Our target is a SUKH-3 domain-containing protein from Actinomycetes, and the sequence here may be only one domain of it. Proteins of the wider SUKH family often act as immunity proteins, protecting bacteria from toxins.

Target sequence: MDLDVSSESRAALAAQGWTKDRSVDVSALIGRLEAVGFRVDDWMRGVLGSLVGIRVSPVNEDGVNFQNGDPFVVDPLAIGVRHFSEARELQDRFKVTFCPLGWWLCRSHVYFSTEGPVVASLPGVIWHVGSTLSEAIDMMLLGNRPLVRLLSEDGMESRDF

The binder is a minibinder of 66 residues, built from helices. We begin from this one.

Starting design: SEKKEVIRELRDKHPGMYAMLMKMYAKGKLNLSKEEIKELKEAIGDPEKYKKVYKKFKKRFDKIMD

Co-folded model of the target and the binder:
């Protein structure tokens, strides 16, 4: 599966063993995701087969938009099996079908969709990571634009702690 | 307040730190002292101080998530 990512992101992925022809057997992984309620279509299967097991540190930890040293980690089972209720809420809110992808931003849960949107979810905040999977990978590896909040409830910045 | 301003700035400049603090707070395991707020404030815009502060909080975070 080819990804329409920047040359910098492509090089970072390749350094971790990714190629456009990468295809790991994800049948057991998908079976576990579907058992808890996820719907994994053929495109999502291709994405997971291409990316699962990849761990990539940010190319620019000291980026102009924000600083981040936390890797992007493709491990859908680490979040999906325990957090289907979170995913269902996100699907209802954004009217898309989400599939778990992995972790970013200190174990924030990353979900991707066939419709395009990729989000990162943590308590009190949902970030827009990209409008497509390729844009989201560029964001996570390069920090090439400011993070956009899609939802911010009363979080820590509004509370007295 | 100063706490609110520091936390907002972390959200924009250091989203990994913000995510960590939010998760600790959500588990009822975070109460930032005046000293910790000052430490976080001084780390914003200083990559070497930030790395030290992040590592300090990460040790605490990892024990909580254990």
């Amino acid at each position: 599966m080819d990804l329409d990512v920047s040359s910098e992101s492509r090089a970072a992925l390749a350094a971790q063993g990714w190629t456009k022809d990468r295809s790991v057997d994800v049948s057991a992984l998908i079976g576990r995701l579907e058992a808890v309620g996820f719907r994994v279509d053929d495109w999502m299967r291709g994405v997971l087969g291409s990316l699962v097991g990849i761990r990539v540190s940010p190319v620019n930890e000291d980026g102009v938009n924000f600083q981040n040293g936390d890797p992007f980690v493709v491990d859908p089972l680490a979040i999906g099996v325990r957090h289907f209720s979170e995913a269902r809420e996100l699907q209802d809110r954004f009217k898309v079908t989400f599939c778990p992808l992995g972790w970013w931003l200190c174990r924030s849960h990353v979900y991707f969709s066939t419709e395009g949107p990729v989000v990162a979810s943590l308590p009190g905040v949902i970030w827009h990571v990209g409008s497509t999977l390729s844009e989201a990978i560029d964001m996570m590896l390069l920090g090439n634009r400011p993070l956009v909040r899609l939802l911010s409830e009363d979080g820590m910045e509004s509370r007295d702690f | 307040s100063e706490k609110k301003e520091v936390i907002r700035e972390l959200r924009d400049k250091h989203p990994g730190m913000y995510a960590m603090l939010m998760k600790m707070y959500a588990k009822g395991k975070l109460n930032l002292s005046k000293e910790e707020i000052k430490e976080l404030k001084e780390a914003i815009g200083d990559p070497e101080k930030y790395k030290k502060v992040y590592k300090k909080f990460k040790k605490r975070f990892d024990k909580i998530m254990d």

Now the site. At its centre the target offers a greasy patch: L105, L122, V125 and W127 on strands, with F66 and L147 on loops beside them. Around that patch the surface is charged. E61, D62, D70, E157 and D160 are acidic, while R107, R149 and R159 are basic. The chain ends at F161, an exposed aromatic ring. So a binder has to bury grease in the middle and match charges at the rim.

In the starting model, the binder's helix 2 does most of the central work. Its P15 and Y18 reach the greasy patch, and K23 bonds to the target's backbone at C106 and R107. Helix 1 runs past the charged edge and F161, and helix 4 adds contacts near D70 and R107.

One caution before we start: the structures are models, and every effect on binding I describe comes from a computed score of the interface, not from an experiment.

In each step we mutate the working design, compare the result with it, and keep whichever is predicted to be better.

## Step 1: position 20

The mutation is M to L at position 20, on helix 2. It is predicted to be strongly deleterious, so the working design keeps M20. Before the change, M20 sits against the target's C106. Afterwards the model no longer places the binder with confidence, so there are no new contacts to read. Both side chains are greasy and similar in size, and the contacts don't explain so large a loss.

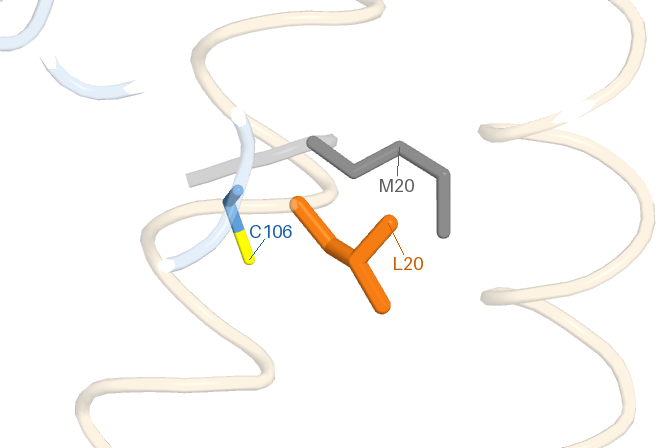
M to L at position 20, near the target's C106, with the old side chain in gray, the new one in orange and the target's residues in blue. In every panel, a dashed line is a polar contact in that particular model; the description keeps to bonds found in a majority of the models.

## Step 2: position 11

Next, R to N at position 11, on helix 1. This one is predicted to be severely damaging, and R11 stays. The binder's R11 has a mixed situation: it forms a salt bridge with the target's E157 but also lies close to R149, which carries the same charge. N11 gains hydrogen bonds, from its side chain to R149, S152 and E157 and from its backbone to R149. On paper that looks generous. But N has no charge, so the salt bridge is gone, and that may matter more than the added bonds. Elsewhere, K13 loses its backbone pairing with the target's Q67.

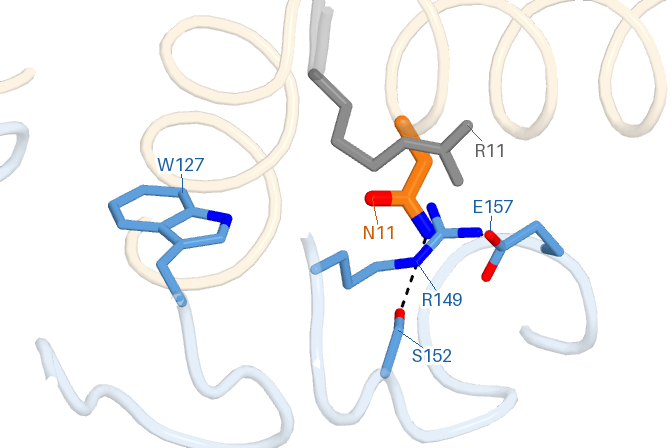
R to N at position 11, with the target's W127, R149, S152 and E157.

## Step 3: position 25

Here we try Y to F at position 25, on helix 2, which removes one hydroxyl group. The change is predicted to be neutral, and the working design carries on with Y25. The old ring touches the target's M156, R159 and F161. The new one keeps R159 and F161 and loses M156. The aromatic ring is common to both, so it is probably the part that counts here, with the hydroxyl adding little.

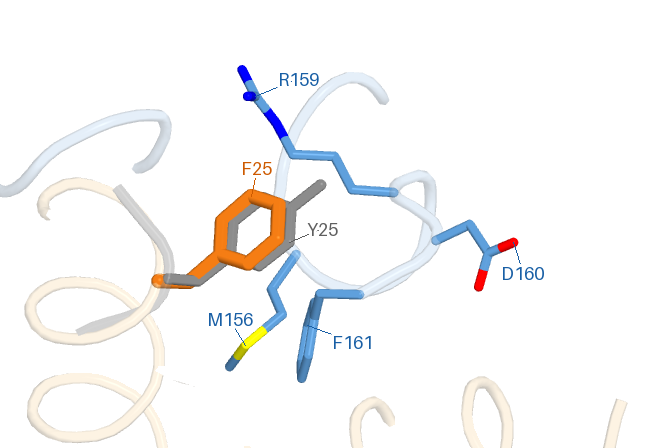
Y to F at position 25, with the target's M156, R159, D160 and F161.

## Step 4: position 19

We move to A to Y at position 19, also on helix 2. The modelled interaction gets clearly weaker, and A19 is retained. The small A19 rests on the target's L105. Y19 reaches much more of the greasy patch, touching L122, V125, W127 and L147, yet the whole binder shifts to make that possible. K13 loses its backbone pairing with Q67, and H14 no longer packs there. A likely reading is that the large ring needs more room than this spot has, so its own gains are paid for elsewhere.

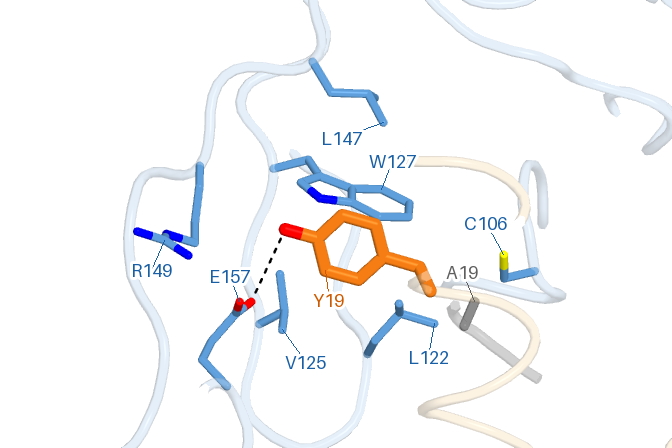
A to Y at position 19, with the target's C106, L122, V125, W127, L147, R149 and E157.

## Step 5: position 32

Now L to W at position 32, in a loop of the binder. It is predicted to be harmful, and L32 remains. L32 packs against F161 at the target's chain end. W32 instead makes a hydrogen bond to the backbone of F161. Nearby, the salt bridge to E157 passes from the binder's R11 to its R8, and A19 loses its contact with L105. The bulkier side chain seems to disturb its surroundings more than its new bond repays.

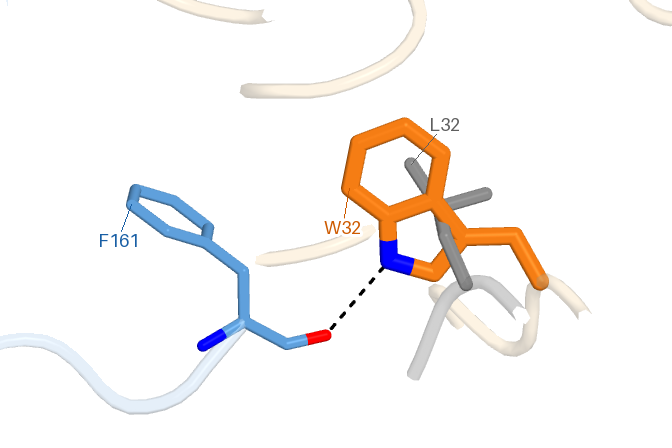
L to W at position 32, with the target's F161.

## Step 6: positions 18 and 19

This step has two mutations together: Y to W at position 18 and A to P at position 19. The pair is predicted to be badly deleterious, so Y18 and A19 both stay. Y18 packs on the target's V125 and W127 and hydrogen-bonds to E157, while A19 touches L105. With both changes in place, the model finds no placement it trusts. Proline tends to disrupt the middle of a helix, which is one plausible cause, but nothing here separates the two mutations.

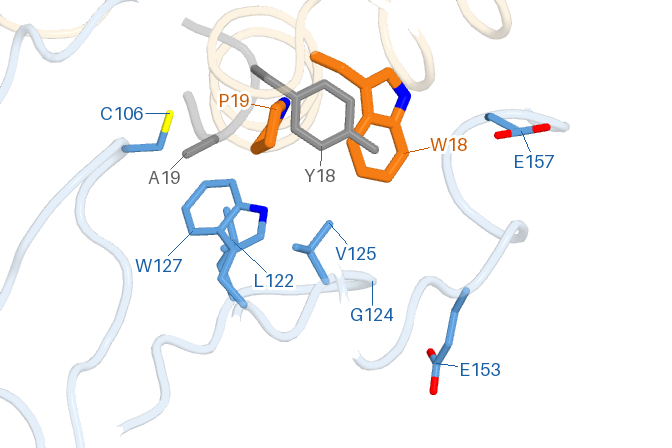
Y to W at position 18 and A to P at position 19, with the target's C106, L122, G124, V125, W127, E153 and E157.

## Step 7: position 19

Back to position 19 alone, with A to I. The prediction is strongly damaging, and the working design is unchanged. A19's contact with L105 is modest, and I19 would be greasier, which ought to suit a greasy neighbour. Yet the model loses confidence in where the binder sits. As with Y at this position, added bulk looks like the trouble.

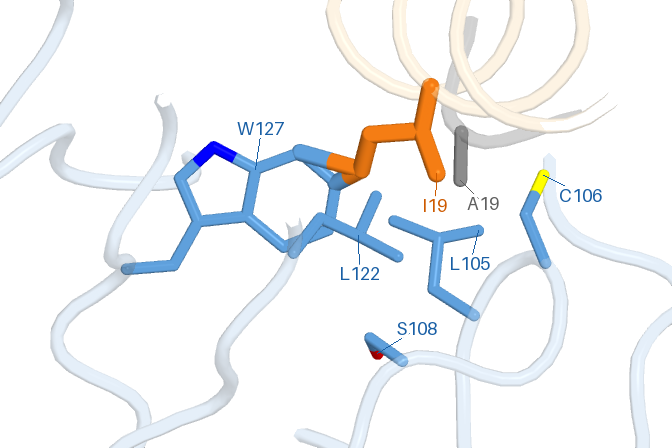
A to I at position 19, with the target's L105, C106, S108, L122 and W127.

## Step 8: position 32

We return to the loop, with L to G at position 32. It is predicted to be deleterious, and L32 keeps its place. The change strips away the side chain, and with it nearly all the contact with the target's F161. The simplest inference is that some greasy surface is needed here to cover that ring.

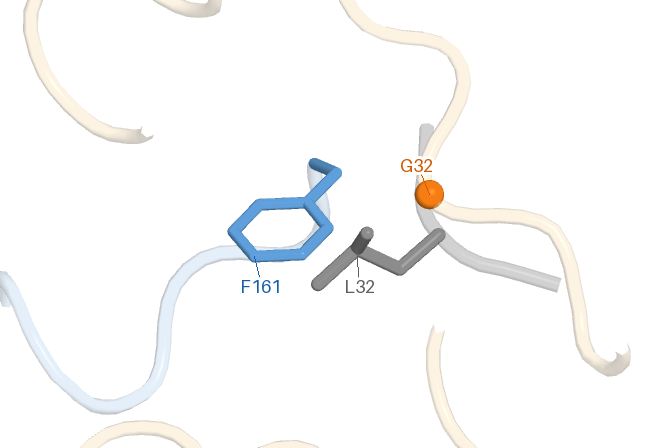
L to G at position 32, with the target's F161.

## Step 9: position 32

Same position, now L to P. The modelled interaction gets far weaker, and we continue with L32. P32 does still pack on F161, so the direct contact isn't what fails. The losses lie elsewhere: K3 comes off F161, and K13 and H14 lose their contacts with Q67. Proline is rigid, and it may be forcing the loop into a shape that the rest of the binder can't follow.

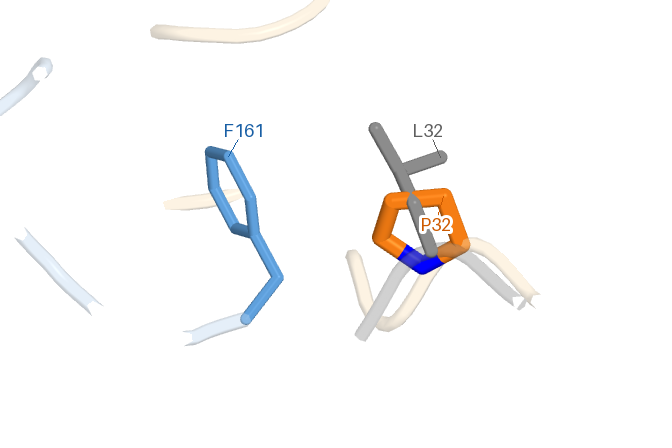
L to P at position 32, with the target's F161.

## Step 10: position 16

The mutation is G to A at position 16, near the start of helix 2. It is predicted to be tolerated, with no real change either way, so G16 stays for now. G16 only grazes the target's D70, L105 and C106, and A16 grazes Q67, L105 and C106. Around it, contacts are traded: A19 gains C106 and W127, while K13 and H14 lose Q67. One extra methyl group appears small enough to fit.

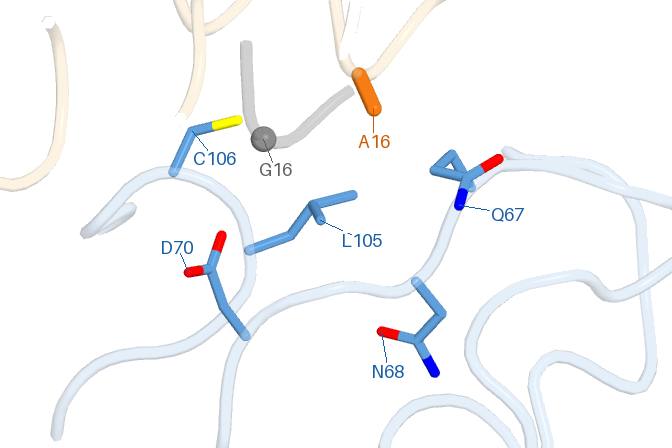
G to A at position 16, with the target's Q67, N68, D70, L105 and C106.

## Step 11: position 15

One residue earlier, we make P to H at position 15. This is predicted to be very harmful, and P15 is kept. P15 sits in the heart of the greasy patch, against the target's F66, L105, W127 and L147. With H15 the model offers no dependable placement. Histidine is more polar than proline, so it is probably a poor match for four greasy neighbours.

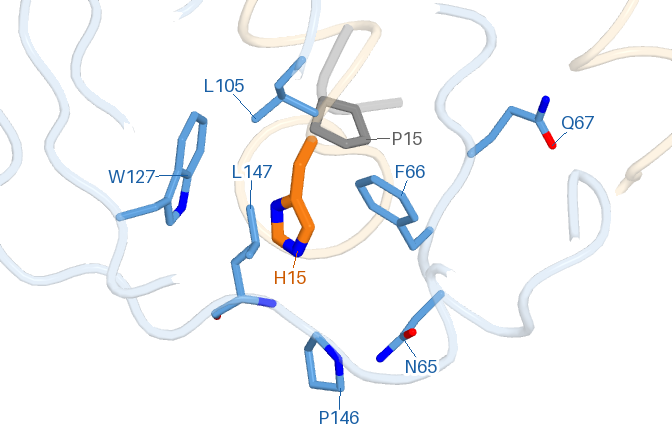
P to H at position 15, with the target's N65, F66, Q67, L105, W127, P146 and L147.

## Step 12: position 32

Once more to the loop, with L to F at position 32. The change is predicted to be deleterious, and L32 survives again. F32 still packs on the target's F161, but Y25 loses its contact with R159. We have now seen larger aromatic side chains, a bare glycine and a rigid proline here, and all are predicted to fall short of leucine. A flexible, medium-sized greasy side chain seems to suit the spot.

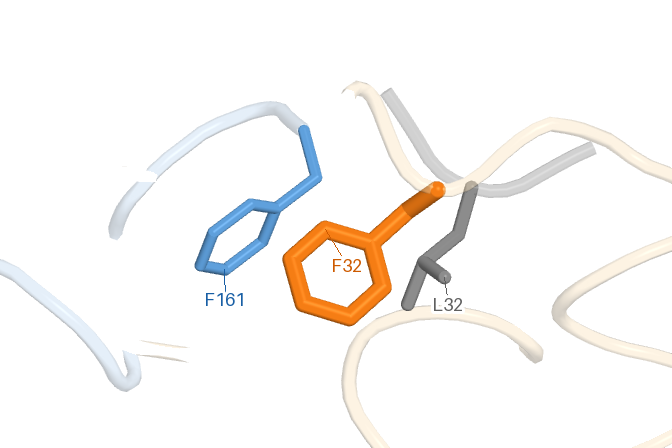
L to F at position 32, with the target's F161.

## Step 13: position 11

Position 11 again, this time R to E, which reverses the charge. It is predicted to be beneficial, and E11 enters the working design. R11 paired with the target's E157 but crowded the like-charged R149. E11 turns that around: it forms a salt bridge with R149, packs on W127, and now has E157 as its like-charged neighbour. Satisfying R149 seems to be worth more than satisfying E157. That also fits the earlier result with N, which can satisfy neither by charge.

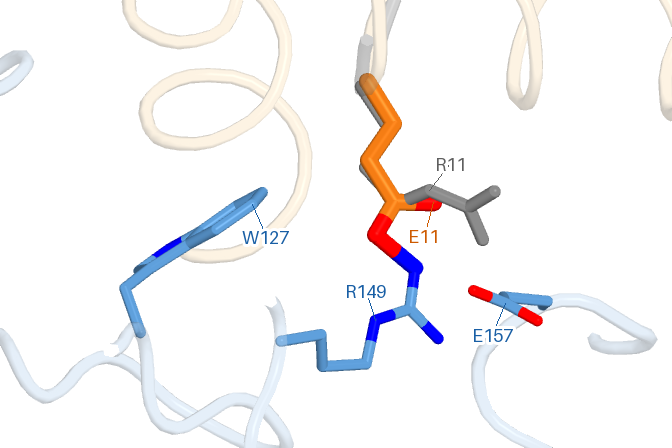
R to E at position 11, with the target's W127, R149 and E157.

## Step 14: position 22

With E11 in place, we try M to R at position 22, on helix 2. It is predicted to be advantageous, and R22 is carried forward. M22 packs on the target's L122, M156 and F161. R22 keeps L122 and M156, adds G124 and V125, and makes a hydrogen bond to the backbone of P123, though it gives up F161. Arginine has a long side chain with a charged end, so it can plausibly cover grease and bond to backbone at the same time.

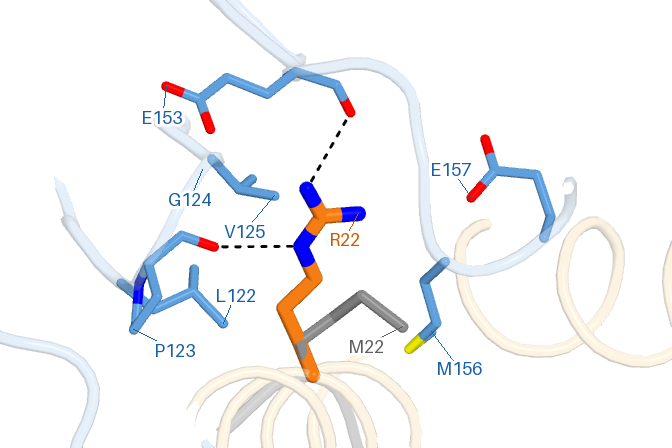
M to R at position 22, with the target's L122, P123, G124, V125, E153, M156 and E157.

## Step 15: position 24

Now M to E at position 24, still on helix 2. The prediction is neutral, and M24 stays. Neither side chain has a steady contact with the target, which fits the flat result. Some contacts do appear on helix 4, including a salt bridge from K51 to the target's D62, but they bring no predicted gain.

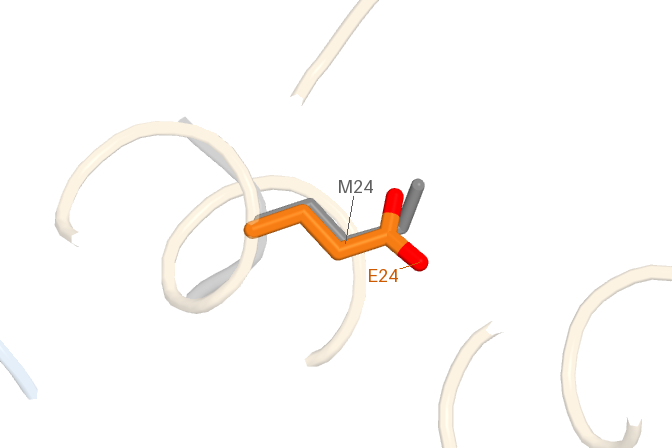
M to E at position 24, where no target residue is close enough to be drawn.

## Step 16: positions 7 and 16

Two mutations again: I to Y at position 7, on helix 1, and G to A at position 16. Together they are predicted to be helpful, and both join the working design. I7 packs on the target's E157 and F161, and Y7 concentrates on F161, where a ring meeting a ring is a reasonable match. A16 now packs on L105. Beyond these, E11 gains a hydrogen bond to W127 and R22 one to the backbone of S158. A at position 16 was neutral alone in an earlier background, which hints at Y7, but Y7 is never tested by itself.

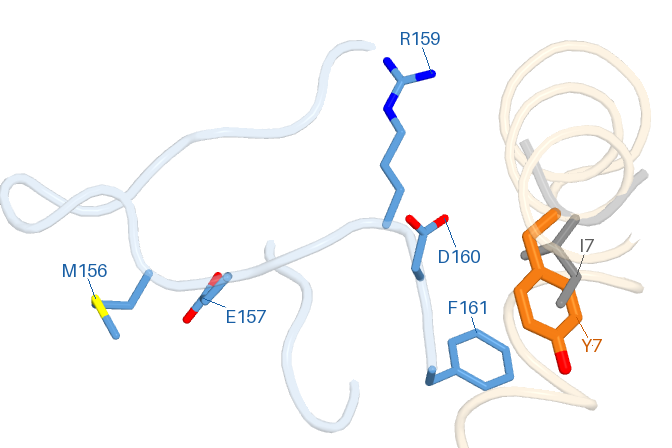
I to Y at position 7, from the step that also changes G to A at position 16, with the target's M156, E157, R159, D160 and F161.

## Step 17: positions 4 and 16

This pair is K to N at position 4, on helix 1, and A to I at position 16. It is predicted to be damaging, so K4 and A16 stay. K4 packs on the target's D160, and N4 has no steady contact. I16 does the opposite, spreading from L105 alone to F66, L105, W127 and L147. But the binder shifts, and E11 loses its bond to W127 and its salt bridge to R159. Extra bulk at 16 may be driving that shift, though the loss can't be assigned to either mutation.

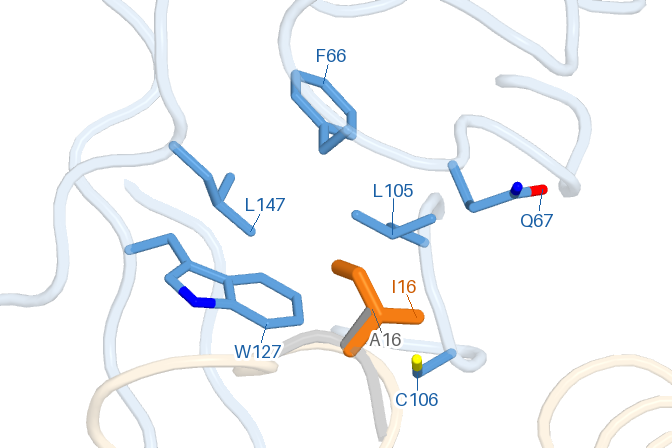
A to I at position 16, from the step that also changes K to N at position 4, with the old binder laid onto the new pose and the target's F66, Q67, L105, C106, W127 and L147.

## Step 18: position 21

Next comes L to F at position 21, on helix 2. It is predicted to be harmless, and L21 is retained. L21 packs on the target's F161, while F21 has no steady contact. E11 also loses its bond to W127, and R22 its bond to the backbone of S158. With that much missing, a flat result is surprising, and the contacts don't account for it.

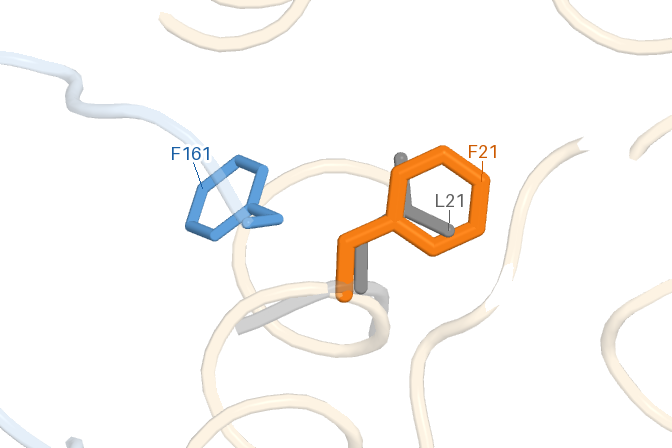
L to F at position 21, with the target's F161.

## Step 19: positions 13 and 18

Here we combine K to H at position 13, at the end of helix 1, with Y to E at position 18. The pair is predicted to be severely deleterious, and K13 and Y18 remain. K13 pairs backbone to backbone with the target's Q67, and H13 loses that. Y18 packs on W127 and F161 and hydrogen-bonds to R149. E18 gains a salt bridge with R149 and keeps F161 but gives up W127. Trading an aromatic ring for a charge beside W127 may be costly, but the two mutations were not tested apart.

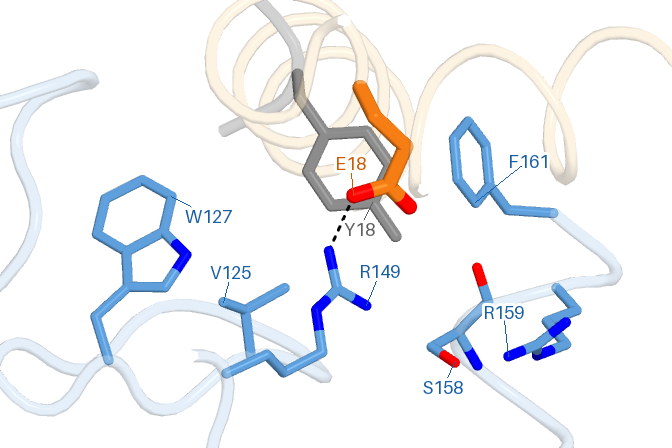
Y to E at position 18, from the step that also changes K to H at position 13, with the target's V125, W127, R149, S158, R159 and F161.

## Where we end up

The best design overall is the one from step 16. It carries Y7, E11, A16 and R22, and its predicted interaction is far stronger than that of the starting design.

Best design: SEKKEVYRELEDKHPAMYAMLRKMYAKGKLNLSKEEIKELKEAIGDPEKYKKVYKKFKKRFDKIMD

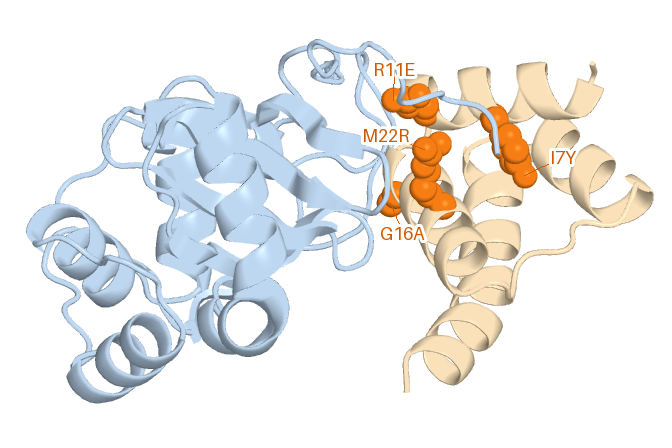
The whole complex, with the target in pale blue, the binder in pale orange, and the side chains that differ from the start (Y7, E11, A16 and R22) as orange spheres.

## What this target wants

The predictions favor a binder that fills the greasy patch without crowding it. P15 lies at its centre, and polar H is a poor substitute. Beside it, position 19 wants to stay small: Y and I both lose, as does P in a paired change. Position 16 accepts G or A, while I fails in company with another mutation. M20 is best left alone, even though we can't say why L fails. Y18 looks valuable, but both changes there came with partners.

At the charged rim, the target's R149 favors an acidic partner. E at position 11 is predicted to beat R, and uncharged N does far worse. At position 22, a long side chain that can cover grease and reach backbone is favored, and R does both.

The target's F161 wants greasy cover. L32 outperforms W, F, P and G, and position 25 needs its ring more than its hydroxyl. Y7 probably helps too, though it arrived together with A16. Position 21 takes L or F, and position 24 has no steady contact, so it is freer to vary.

Some contacts in the best model were never tested directly, such as K23 bonding to the backbone of C106 and R107, K51 pairing with D62, and Y54 bonding to D70. They are sensible to keep, but their value is still an assumption.

What should you avoid? Bulk at 19, polarity at 15, and rigidity at 32. And don't simply count contacts: several mutations here gain new ones and are still predicted to bind less well, often when the binder shifts or loses its hold elsewhere.